The target was a transport-associated OB type 2 domain-containing protein from Nitrobacteraceae, possibly a single domain of it: MLTAIGYRLFHEEGSPGAADVTAVLPKGAKIMAAAVAGDRLVVTLDVGGMTEIHTFDAHTLKPAGRLRFSWEP

Its site combined several strands, nearby loops and a short helical stretch. The binder was a nanobody with this starting sequence: QVQLQESGGGLVAAGGSLRLSCAASGNFFILLDAGWYRQAPGKERELVASISRSGSTNYADSVKGRFTISRDNAKNTVYLAMASLKPEDTAVYYCAAGILVLENDDEPRLTLKVYWGQGTQVTVSS

Folding the sequences together gives this model.
């Protein structure tokens, strides 16, 4: 069974708005790693020397979450 | 540059088998959902089979039970095993995939779009 998102990707003829999606990342970020788990894209960024984890819907690139690590005071 | 390259097409007698491969190559990308389309002369392109990154599959009614789509994520390759081939399966077969490209240059970004191969001819003779 294809998920509704996967079905859309290969069932609808190439709509320009659905075919090309770009997610712009924070200025100065470096992509350190990326992985897909189920419907989630998990991206590890280095932003100014600090690690951030951003998540996106893997088929639409809509932001889903953000985790930022910092030192305790 | 990310590219898709099909292989494995050719001429085969009715009742025979072929295995198509679609290899993705390039820098810093993730191959998401993928599928095979075909287009016979004078006809509209049609979806034959699709596979999600996790392995969920879907098939056109005309090929169910005869064709099997599979993938090897470590090799970024998608396969179509075609058995019990009929003359009506004659077409150019195209690989298509959603590909996420990861860019670290001046403006770091994630780009998702559909990529297509150039096609491979399958001809099934009576």
């Amino acid at each position: 069974m294809l998920t509704a998102i996967g079905y859309r990707l290969f069932h609808e003829e190439g709509s320009p708005g659905a075919a090309d999606v770009t997610a712009v990342l924070p200025k100065g970020a470096k992509i350190m790693a990326a992985a897909v788990a189920g419907d989630r894209l998990v991206v590890t960024l280095d932003v100014g020397g600090m690690t951030e984890i951003h998540t996106f819907d893997a088929h639409t690139l809509k932001p889903a979450g953000r985790l930022r690590f910092s030192w305790e005071p | 540059q990310v590219q898709l390259q099909e292989s494995g097409g050719g001429l085969v007698a009715a009742g025979g088998s072929l295995r198509l491969s679609c290899a993705a190559s390039g820098n810093f990308f993730i191959l998401l959902d993928a599928g095979w389309y075909r287009q016979a002369p004078g006809k509209e392109r049609e979806l034959v089979a699709s596979i999600s990154r996790s392995g969920s599959t879907n098939y056109a009614d005309s090929v169910k039970g005869r064709f099997t789509i599979s993938r090897d994520n470590a090799k970024n390759t998608v396969y179509l095993a075609m058995a019990s081939l009929k003359p009506e399966d004659t077409a150019v077969y195209y690989c298509a995939a959603g590909i996420l490209v990861l860019e670290n240059d001046d403006e770091p970004r994630l780009t998702l779009k559909v990529y297509w191969g150039q096609g491979t001819q399958v001809t099934v003779s009576s």

All structures and outcomes here were computed predictions, not experimental measurements. Residues are numbered sequentially along each chain rather than by an antibody scheme. Each design was made from, and compared with, the best so far, called the working design.

The first design carried V114D in CDR3, where valine had touched target L9 and formed a backbone hydrogen bond with target A19. According to the model, V114D likely had little effect on binding. Aspartate formed a salt bridge with target R8 but lost the backbone bond, perhaps an even trade. The starting sequence remained the working design.

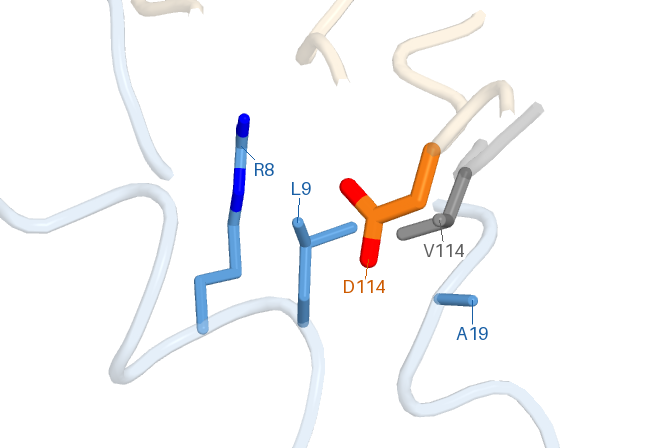
V114D beside target R8, L9 and A19, with the old side chain gray, the new one orange and target residues blue. The close-ups each come from a single predicted structure, whose polar contacts are dashed; some don't hold up in repeat predictions, and the text doesn't count them.

The next design combined D33H, A97H and N104M. D33 had packed against target F10, which A97 only grazed, while N104 had touched target K30 and I31 and hydrogen-bonded to the latter's backbone. With these mutations present, the predicted hold loosened greatly. No reliable pose emerged. Losing the asparagine's hydrogen bond may have mattered, but no mutation was isolated.

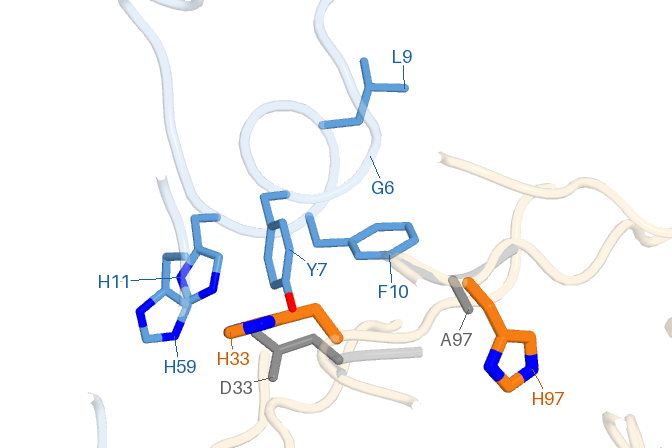
D33H and A97H near target Y7, L9, F10 and H59.

R53Y, L100I and V114D came together. R53 in CDR2 had grazed target V36, L100 in CDR3 had touched target L41 and L61, and V114 had met target L9 and A19. For predicted binding, the combination was beneficial, and it became the working design. Y53 packed against target V36, I100 kept target L41, and D114 paired with target R8. An aromatic ring plausibly suited the nonpolar valine better than arginine had, although the credit could not be divided.

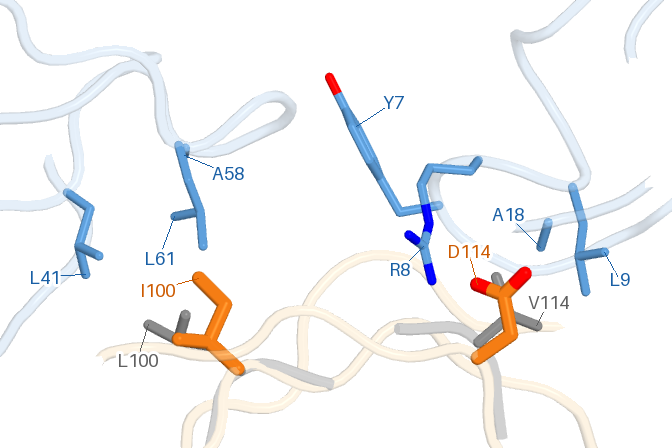
V114D and L100I with target R8, L9, L41 and L61.

D33I replaced a CDR1 aspartate that now lay against target Y7 and F10. Under D33I, modelled binding was essentially unaffected, and the mutation was not kept. Isoleucine touched target I5 instead, suggesting that the aspartate's contacts were replaceable.

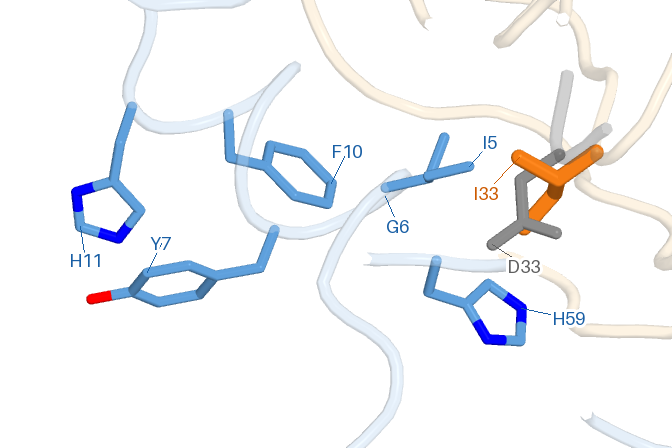
D33I with target I5, Y7 and F10.

A34F enlarged a CDR1 alanine that had scarcely reached target F10. In this variant, predicted recognition was poorer. Phenylalanine found no stable contact, and binder P108 lost its packing and backbone bond with target L25. The added bulk may have disturbed how the loops sat.

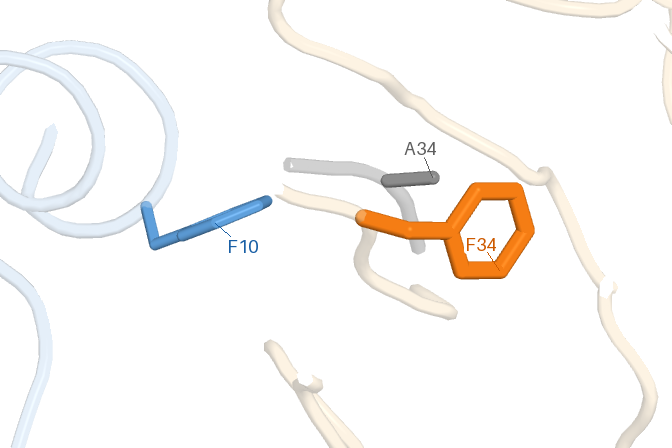
A34F beside target F10.

D114N removed the charge from the residue that paired with target R8 and touched target L9. The model indicated that D114N likely diminished binding greatly. Asparagine kept the packing but not the salt bridge, and contacts changed in CDR1 and elsewhere in CDR3. Charge alone was an unlikely explanation, since valine had earlier served as well as aspartate.

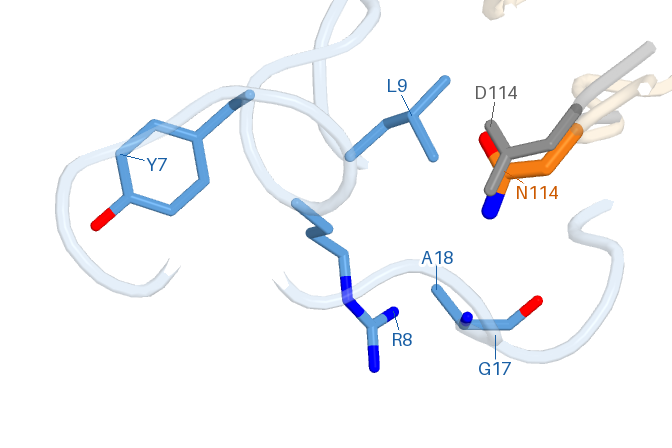
D114N with target Y7, R8 and L9.

D114R reversed the charge of the same aspartate beside target R8 and L9. With arginine present, the computed hold loosened sharply. The pose shifted, and R114 only brushed the target. Its length, or repulsion from target R8, may have been responsible.

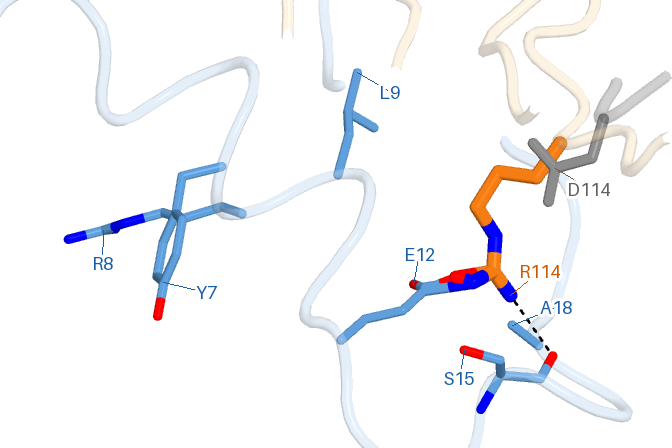
D114R with target R8, L9, E12 and S15.

Another design joined G35V, S50M and L102N. G35 had grazed target F10, S50 had packed against that ring, and L102 had covered target I31 and A34. For modelled binding, the set was very harmful. Without a dependable pose, crowding near the ring and the loss of a nonpolar contact both remained conjectures.

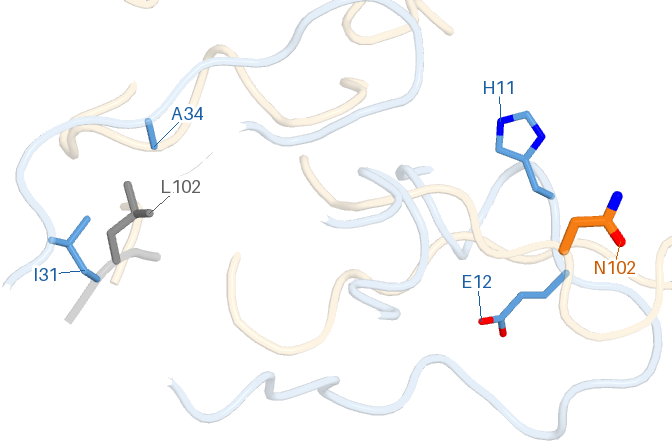
L102N, laid onto the earlier design's pose, with target I31 and A34.

R109K exchanged one basic residue for another at a CDR3 position touching target T22. Under R109K, predicted binding was about the same, and arginine was retained. Lysine made the same contact, which apparently did not require arginine's guanidinium group.

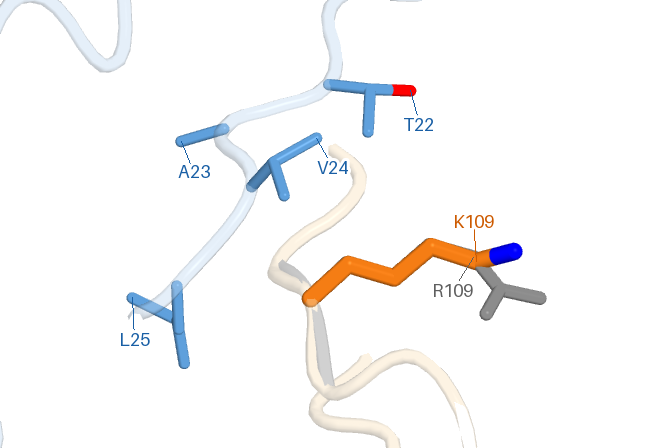
R109K with target T22, A23 and V24.

R109K was then combined with I100L and N104Y. R109 had touched target T22, I100 target L41, and N104 target K30 and I31. In this variant, computed recognition was far poorer, and the binder could not be placed with confidence. Because lysine and leucine had each been accommodated before, suspicion fell on tyrosine, which might not reproduce the small amide's bond to the target backbone.

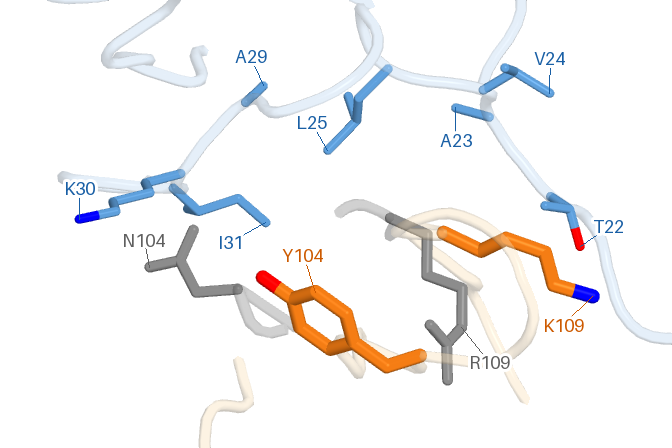
R109K and N104Y with target T22, K30 and I31.

F28Y, I30Q and D114L altered two loops. F28 had rested on target I31, I30 on target A34, A35 and V36, and D114 on target R8 and L9. By the model's account, these mutations likely diminished binding severely. None of the new side chains made a firm contact, and binder P108 let go of target L25. Polar glutamine probably suited its nonpolar patch poorly, though any of the mutations could have contributed.

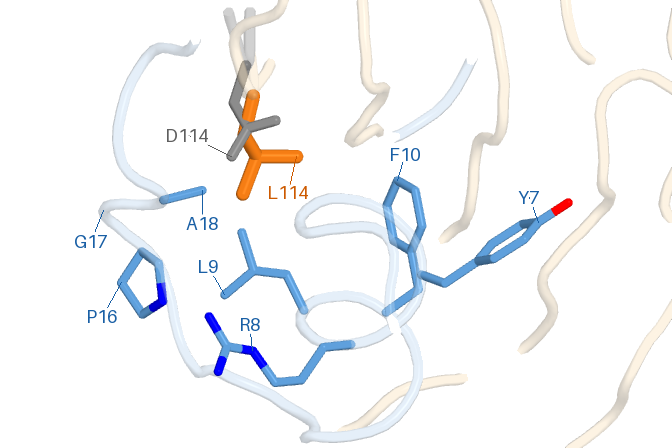
D114L with target R8, L9, P16 and G17.

Y53I, T111M and L112F followed. Y53 had covered target V36, and T111 had made only glancing contacts. L112 had touched target R8, H59 and L61 while bonding, backbone to backbone, with target V21. With all three present, the predicted hold weakened greatly. No trustworthy pose was available to explain this, although phenylalanine may have been too bulky for the leucine's place.

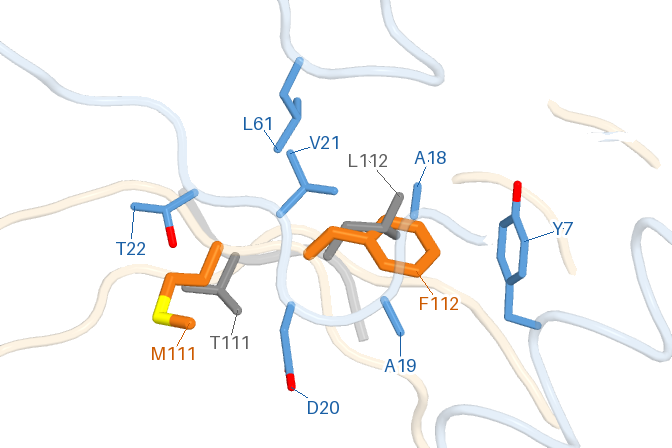
L112F and T111M with target V21, T22 and L61.

The next design carried F28Y, I100L and L110M. F28 had touched target I31 and I100 target L41, while L110 had sat among target A23, L25, V43 and F56. For computed binding, the combination was very harmful. Yet Y28 gained a hydrogen bond to the backbone of target I31, L100 reached target L61, and M110 kept the backbone bond to target A23. Binder I30 lost target V36, but the contacts did not explain so large a decline.

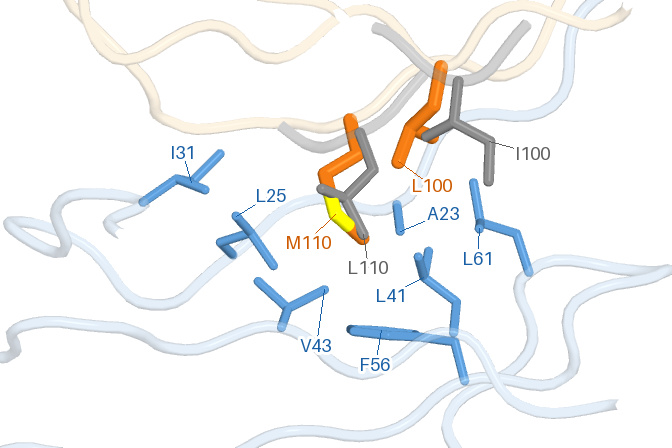
L110M and I100L with target L25, L41, V43, F56 and L61.

L110F alone changed that leucine among target A23, L25, V43 and F56. Under L110F, predicted binding was worse. The ring kept all those neighbors and added target L41 and L61, so fit in this hydrophobic pocket seemed to matter more than extra contact.

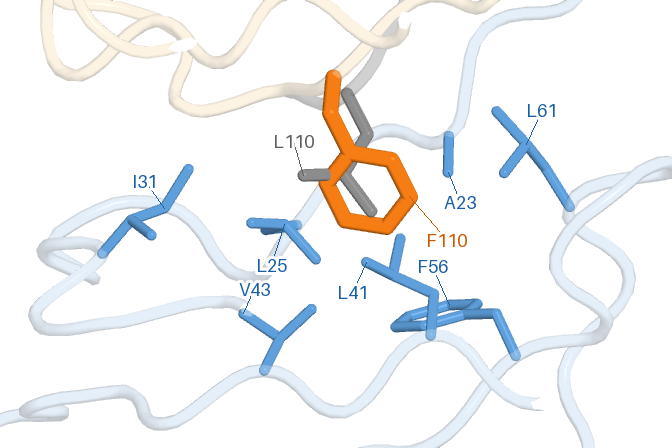
L110F with target A23, L25, L41, V43 and F56.

D114V restored the original valine in place of the aspartate beside target R8 and L9. In this variant, modelled recognition was intact, though the working design kept aspartate. Valine touched target P16 instead. The salt bridge thus appeared dispensable, and the earlier gain probably came from R53Y, L100I or both. The contacts did not reveal why valine was tolerated when asparagine was not.

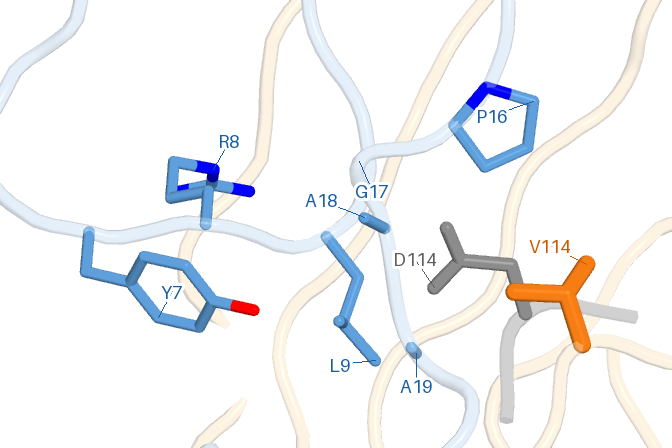
D114V with target R8, L9 and P16.

I30V, I100L and K113E were made together. I30 had lain along target A34 to V36, I100 against target L41, and K113 against target D20. From what the model said, the set likely diminished binding greatly. No convincing pose resulted. Glutamate may have been repelled by target D20, but its effect was not separated from the others.

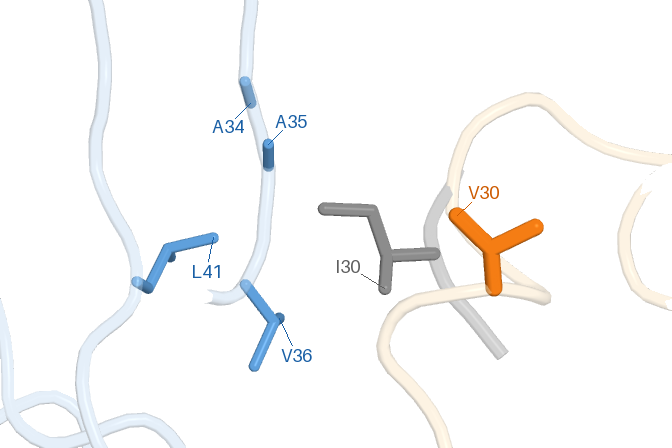
I30V, laid onto the earlier design's pose, with target A34, A35 and V36.

K113R replaced the same lysine beside target D20 with another basic residue. With arginine present, the predicted hold stayed about level, and the mutation was not adopted. R113 formed a salt bridge with target D20, whose benefit may have been offset by the cost of stripping water from the charges.

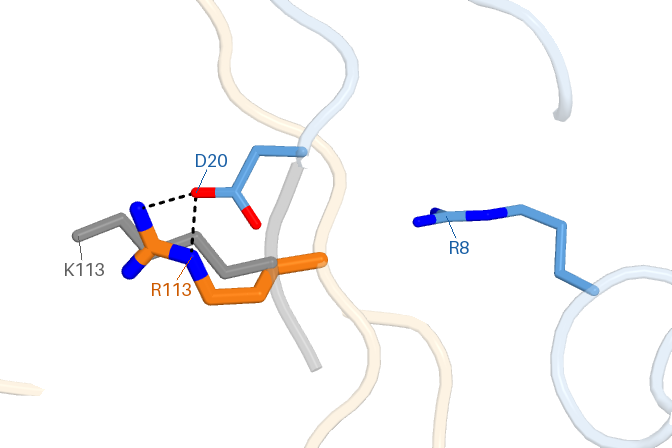
K113R with target R8 and D20.

F28D put an acid in place of the CDR1 ring that had rested on target I31. For predicted binding, F28D was beneficial, and it entered the working design. Aspartate made no lasting target contact, and binder L102 also left target I31. The contacts therefore did not explain the gain, although a small polar residue may have let the loop settle more comfortably.

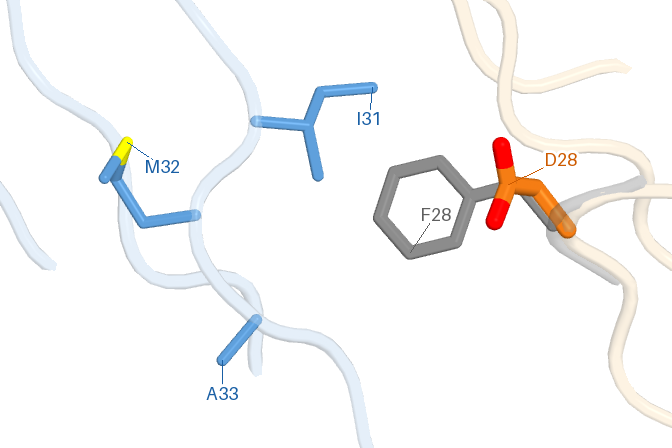
F28D with target I31, M32 and A33.

A34I placed a branched side chain where the binder's alanine had grazed target F10. Under A34I, modelled binding was worse. Isoleucine still only grazed that ring, and binder I30 lost target V36. As with phenylalanine, bulk here seemed to disturb other contacts without adding its own.

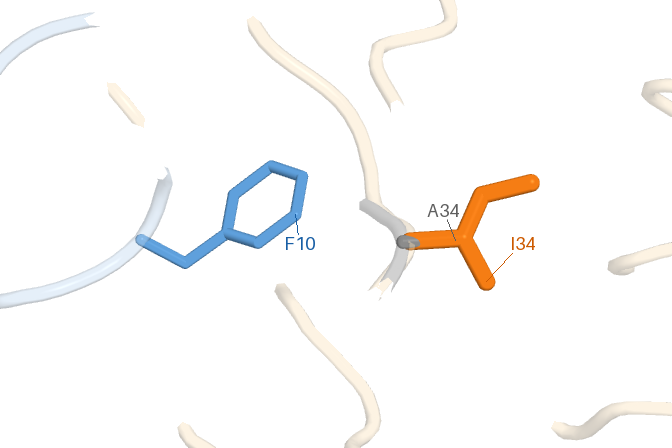
A34I beside target F10.

The best design overall carried F28D, R53Y, L100I and V114D. It was predicted to bind far better than the starting nanobody, with moderate confidence in the modelled interface. Its sequence was: QVQLQESGGGLVAAGGSLRLSCAASGNDFILLDAGWYRQAPGKERELVASISYSGSTNYADSVKGRFTISRDNAKNTVYLAMASLKPEDTAVYYCAAGIIVLENDDEPRLTLKDYWGQGTQVTVSS

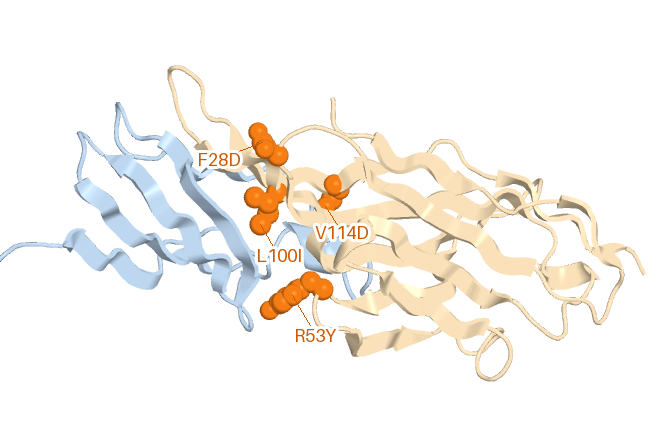
The whole final complex, with the target pale blue, the binder pale orange and side chains that differ from the start as orange spheres.

The predictions favored a binder whose CDR3 ran along the target like an added strand, with P108, L110 and L112 making backbone bonds to target L25, A23 and V21. Leucine was preferred to phenylalanine at binder position 110, and N104 supplied a hydrogen bond to the backbone of target I31. Binder I30, Y53, I100 and L102 covered the nonpolar surface of target A34, V36 and L41, while framework Y37, L47 and W116 packed around target L9 and F10.

Elsewhere on the binder, the predictions accepted lysine or arginine at 109 and 113, aspartate or isoleucine at 33, and aspartate or valine at 114, and they preferred aspartate to phenylalanine at 28. They disfavored bulk at 34 and asparagine or arginine at 114. Replacing I30, L102, N104 or L112, or making 113 acidic, also looked risky, though only on the evidence of combined mutations.